Side-chain changes in a minibinder against a Eubacteriales nucleotidyltransferase

We start with a minibinder of 82 residues that lays its second and third helices against a mostly helical surface of a nucleotidyltransferase from Eubacteriales. Every structure and every change in binding here is a computed prediction, not a measurement.

The target, possibly a single domain of the protein, has this sequence: MKKFENFCRAAENLEDIYKYKEPYDNVVLTGLVGLYEICFEQSWKAIEEVLYENGIKEAATGSPRSIIKLAYSVALIKDQEVWLEALVSRNNVAHAYNYAIAMDIVKKTKEKHVDMFGELREEMKENWI

The starting design has this one: SVLKDFLRMLLDKYDLENLTQDEIDAIADMMDEFLDENFGQLTEKEEEEFIELQDLFAEVDASDDKEKEGKKFKAKIEEVLS

Predicted structure:
Amino acid sequence: MKKFENFCRAAENLEDIYKYKEPYDNVVLTGLVGLYEICFEQSWKAIEEVLYENGIKEAATGSPRSIIKLAYSVALIKDQEVWLEALVSRNNVAHAYNYAIAMDIVKKTKEKHVDMFGELREEMKENWI
Amino acid sequence: SVLKDFLRMLLDKYDLENLTQDEIDAIADMMDEFLDENFGQLTEKEEEEFIELQDLFAEVDASDDKEKEGKKFKAKIEEVLS
């Protein structure tokens, strides 16, 4: 599955976030936000592909938000709150020129979202592909 | 403050403990628009308050018990306005 492979690559790249510590220079902070943005975009597209290929045709048309809710309803993801929080962080990328927003995205990514993506990868590999 | 004016508008316009899905979607959009238009006017404290409100509202959207989580969101708004 092409979208799943793209997601796996993006998730692997995002793990580089742990190589960097505060204080961040501006280019590093921007790059980390960018890695998050890419990984999130690939994750919901992979969810859409995996659900569709497993006969859940509602996934053929949907927003990231509707795809997250659908994935939760069929147990592809286990924590809808973390995923909807991650969507808020993804939407806040447009405002990540603001330091407080960029830092909030990076902190949540280190604390929660890398693990969230890893859990999705493992679930897809073991039970859906 | 622009944040307080926005939060008063939410309290006036919506019954935050009994939101429909369409209203949840609308409030999510309004919060993003508020940030885009007004964030440069916020103090550091107000920035932290707004981010906390985003997190609470994500729980309203996620929860099967929207009344419970809506009460928490409303309570935080009221705290900020006090």

From the binder's second helix, D25 forms a salt bridge with target R65, L35 rests against target N92 and H95, and F39 lies on target N98 and I101. From the third helix, Q54 meets target V88 and hydrogen-bonds to target N92, while D61 pairs with target R65 and K69. Binder D55 pairs with target K108 but also sits near target E85, and binder E59 and A62 both touch target E81. We compare each variant with the working design, the best one so far, beginning with this one.

When A58G is applied in the third helix, contact with the target should weaken. The alanine only grazes target L84 and E85, and with glycine the binder has no reliable placement. Losing even a methyl group may matter here, and glycine also tends to loosen a helix.

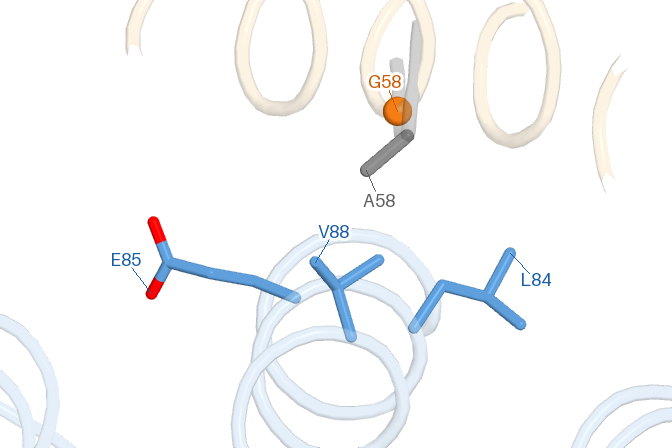
A58G is shown with the old side chain in gray, the new residue in orange, and target L84, E85 and V88 in blue. Dashes in these pictures mark polar contacts in a single prediction; the description keeps to bonds found in a majority of the models.

Under E59Y, one residue along, the predicted affinity hardly moves. The glutamate lies against target E81, putting like charges together. Tyrosine keeps the contact without the charge, so relieving that repulsion seems not to be enough. We keep E59.

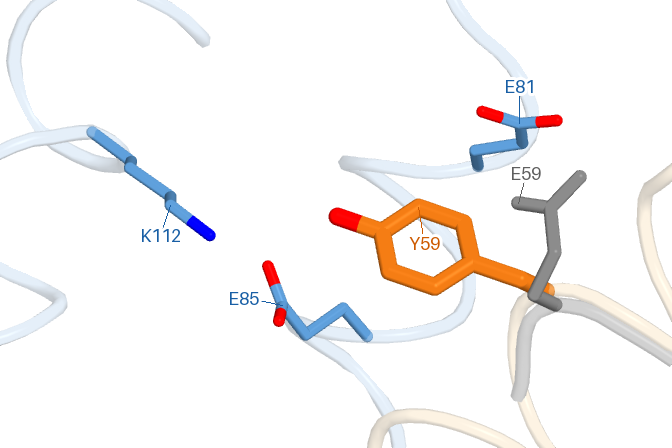
E59Y is shown with target E81, E85 and K112.

A58F is predicted to weaken binding to the target. A large aromatic ring replaces the alanine's light touch on target L84 and E85, and how the binder docks becomes uncertain. The ring may be too bulky for the space, though we have no dependable contacts to confirm it.

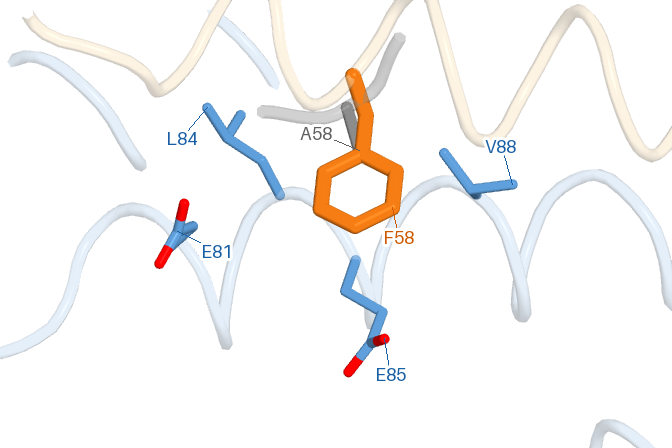
A58F appears among target E81, L84, E85 and V88.

Within the binder's third helix, the A62N change decreases the expected affinity. The alanine nestles against target Q80 and E81, with a backbone hydrogen bond to Q80. The asparagine variant yields no trustworthy arrangement of the complex, perhaps because so close an approach leaves little room for a larger side chain.

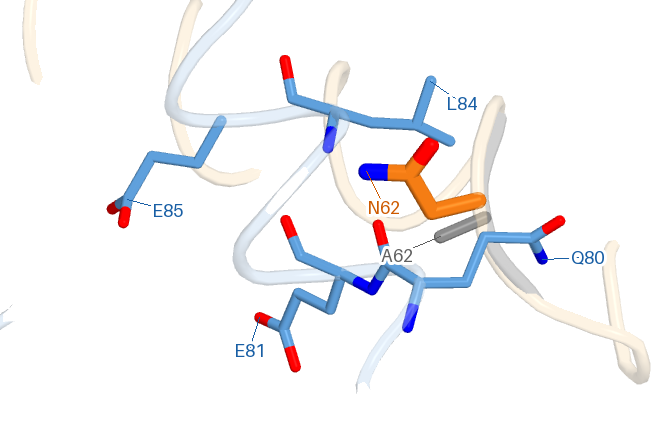
A62N, laid onto the earlier design's pose, is shown with target Q80, E81, L84 and E85.

The modelled interaction between the target and the D36I variant suffers. The aspartate, in the second helix, only brushes target H95, yet with isoleucine the binder's position is no longer clear. A polar group may suit the neighboring histidine better, but so faint a contact explains little.

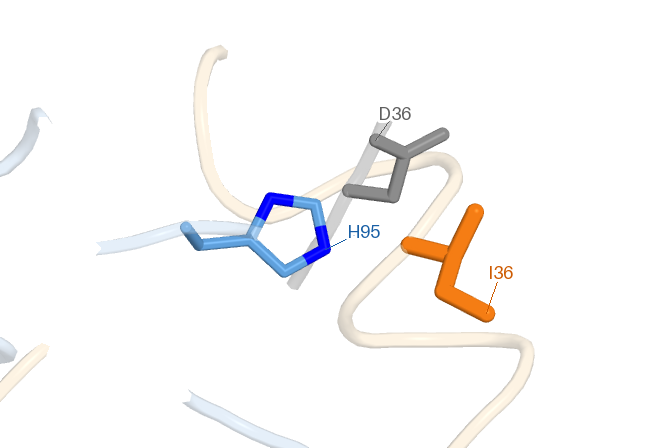
D36I is shown beside target H95.

Once A58V is introduced, the predicted interaction strengthens greatly. Where alanine hardly reaches target L84 and E85, valine fits against both, and against target E81 and V88 too, while binder E59 stops resting on E81. Taken with glycine and phenylalanine, this suggests a hollow sized for a modest nonpolar side chain, lined by leucine, valine and the carbon stems of the glutamates. A58V enters the working design.

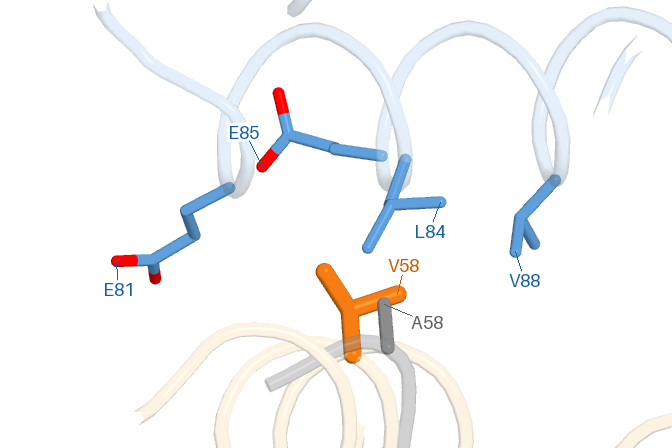
A58V appears among target E81, L84, E85 and V88.

When E59K is applied on top of that, contact with the target should strengthen greatly. The like-charge encounter with target E81 becomes a salt bridge. Since neutral tyrosine made little difference, albeit before the valine was present, the gain probably comes from adding attraction more than from removing repulsion. The working design is now A58V+E59K.

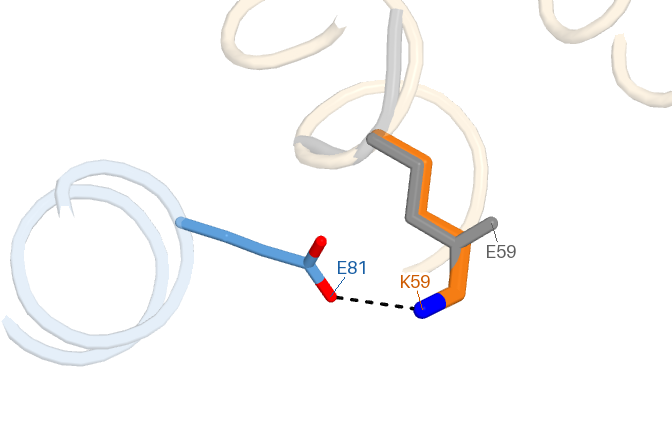
E59K is shown beside target E81.

Under L35K, in the second helix, the computed affinity moves downward. Lysine keeps the leucine's contacts with target N92 and H95 and adds a hydrogen bond to the backbone of target N91. Elsewhere, though, binder F39 loses target N98 and binder I51 loses target A100. The new bond apparently cannot repay the disturbed packing or the cost of confining a charge, and leucine stays.

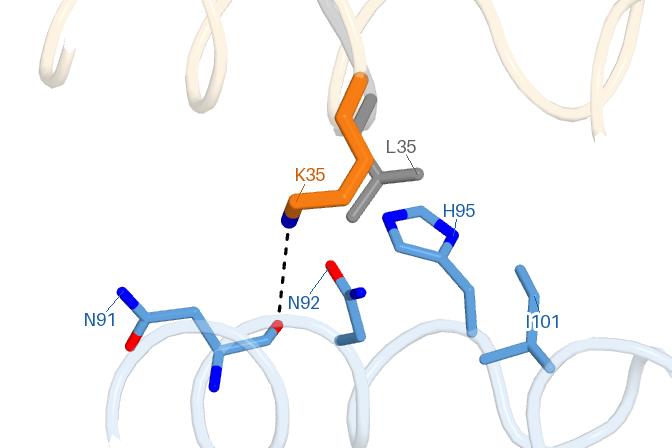
L35K is shown with target N91, N92, H95 and I101.

D32Y leaves predicted binding about the same. The aspartate, also in the second helix, touches target N91 and hydrogen-bonds to it, whereas tyrosine keeps only the touch. Either the bond is worth little or the ring makes up for it, and we retain D32.

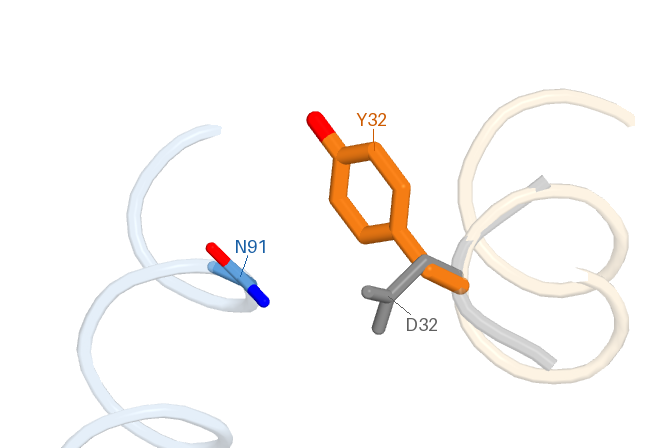
D32Y is shown beside target N91.

Within the binder's third helix, the E47I change increases the modelled affinity. Glutamate's hydrogen bond to target N98 gives way to nonpolar contact with target I101. Binder E44 takes over bonding to N98 and binder F39 gains target Y97, while binder L35 loses target N92 and binder I51 loses target A100. Covering a hydrophobic residue while N98 still has a partner plausibly outweighs those losses. The working design becomes E47I+A58V+E59K.

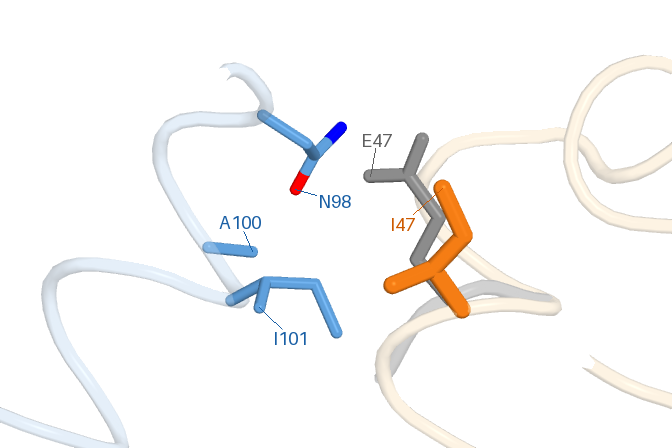
E47I appears with target N98, A100 and I101.

The predicted interaction between the target and the L16F variant is essentially unaffected. This position lies in a binder loop, where neither leucine nor phenylalanine makes lasting contact with the target, so the larger side chain presumably has nothing to offer the interface. We keep leucine.

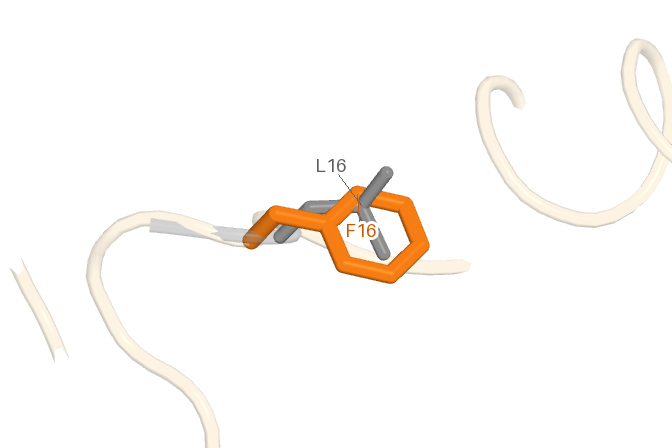
L16F is shown with no target residue near enough to draw.

Once A62K is introduced, the computed interaction weakens sharply. Lysine preserves the alanine's contact with target E81 and adds a salt bridge to it, and binder D25 gains another with target K69. These contacts do not explain the loss. As with asparagine, the trouble may be size at a point of close approach, and alanine stays.

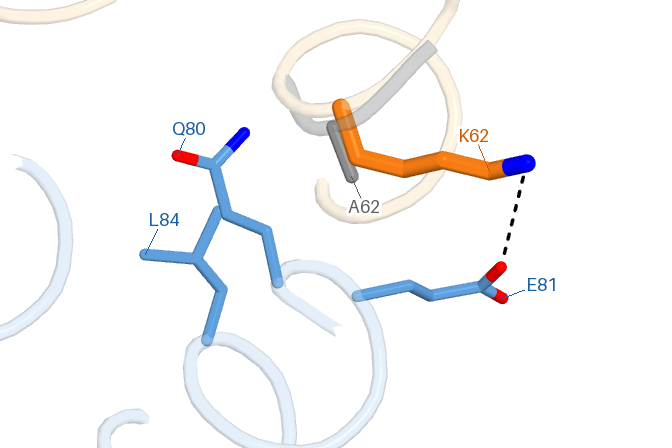
A62K is shown with target Q80, E81 and L84.

When D25T is applied in the second helix, contact with the target should persist much as before. The salt bridge to target R65 becomes a hydrogen bond and close contact with the same arginine, and binder D61 gains a backbone hydrogen bond to target K69. The exchange looks roughly even, and we keep D25.

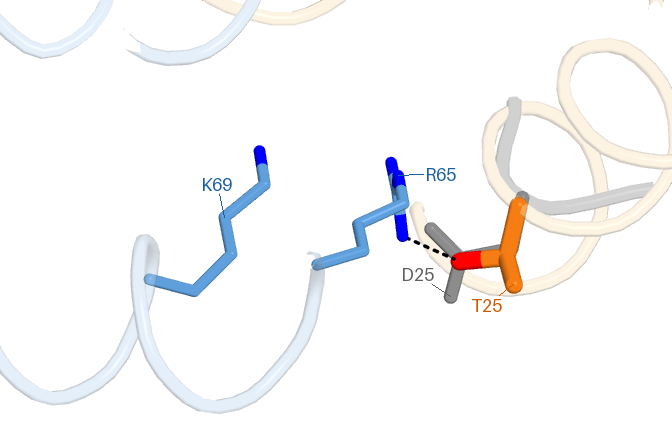
D25T appears with target R65 and K69.

Under F39I, the expected affinity barely moves. Phenylalanine spreads across target H95, Y97, N98 and I101, while isoleucine reaches only H95. The contacts leave it unclear why giving up so much costs so little. F39 remains in the working design.

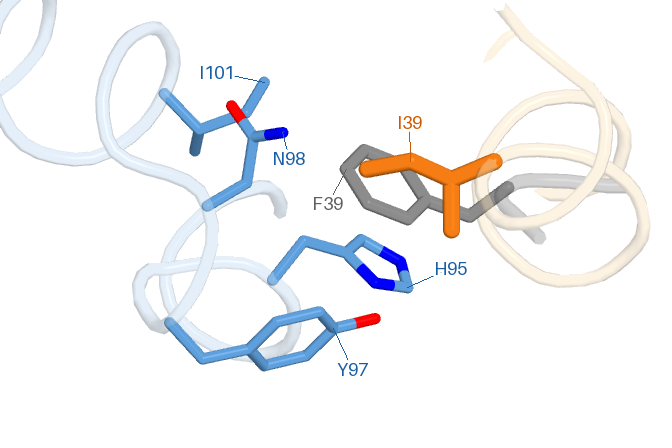
F39I is shown with target H95, Y97, N98 and I101.

D32E leaves modelled binding practically unchanged. The longer acid still touches target N91 but gives up the hydrogen bond, just as tyrosine does. Together these variants suggest that the bond contributes little, and the mutation is not carried forward.

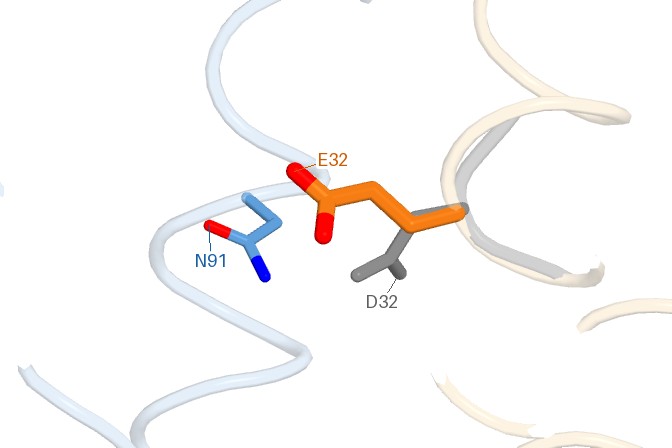
D32E is shown beside target N91.

Within the binder, the V58E change greatly decreases the predicted affinity. Valine here lies against target E81, L84 and E85, while glutamate meets target L84, E85 and V88, and binder D25 gains a salt bridge to target K69. The site is still occupied, so the likely problem is a negative charge pressed against nonpolar residues and close to the target's own acids. Valine stays.

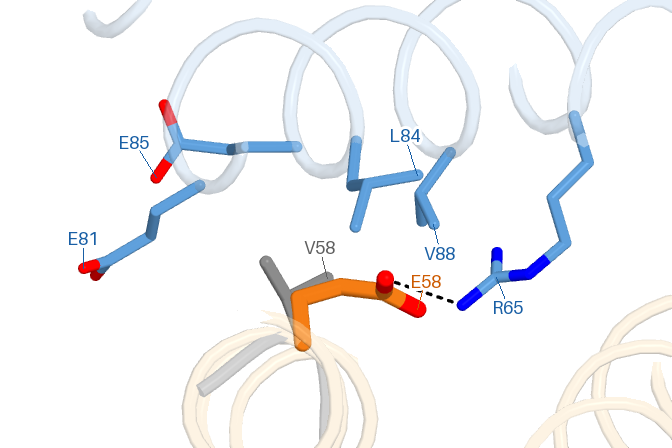
V58E appears with target R65, E81, L84, E85 and V88.

The best design of the series is therefore E47I+A58V+E59K, which has a confidently modelled interface and is predicted to bind far better than the start.

Its sequence is: SVLKDFLRMLLDKYDLENLTQDEIDAIADMMDEFLDENFGQLTEKEIEEFIELQDLFVKVDASDDKEKEGKKFKAKIEEVLS

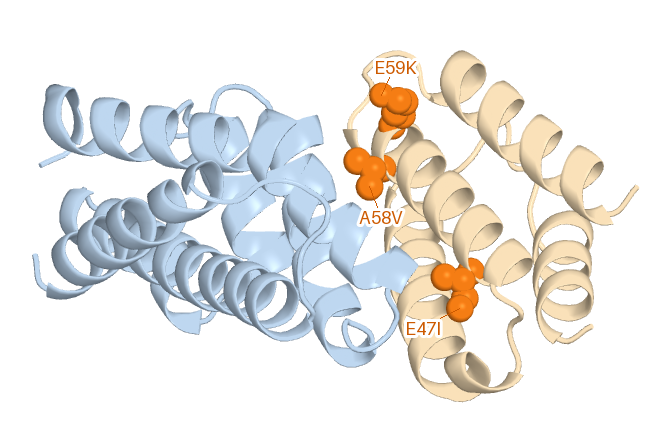
The whole final complex shows the target in pale blue and the binder in pale orange, with the side chains of E47I+A58V+E59K as orange spheres.

So what does this target want from a binder? The predictions favor a third helix with a compact nonpolar side chain at 58, against target L84 and its neighbors, a positive charge at 59 facing target E81, and a hydrophobic residue at 47 over target I101. They also favor keeping alanine at 62 and, in the second helix, leucine at 35 and aspartate at 36. Binder E44, I51, Q54, D55 and D61 supply further hydrogen bonds, packing and salt bridges, though no variant tests them, while binder positions 16, 25, 32 and 39 tolerate the substitutions tried.

The predictions argue against glycine, a bulky ring or an acid at binder position 58, larger side chains at 62, lysine at 35 and isoleucine at 36. On this surface, a new salt bridge or hydrogen bond appears to help only when the side chain that makes it also fits.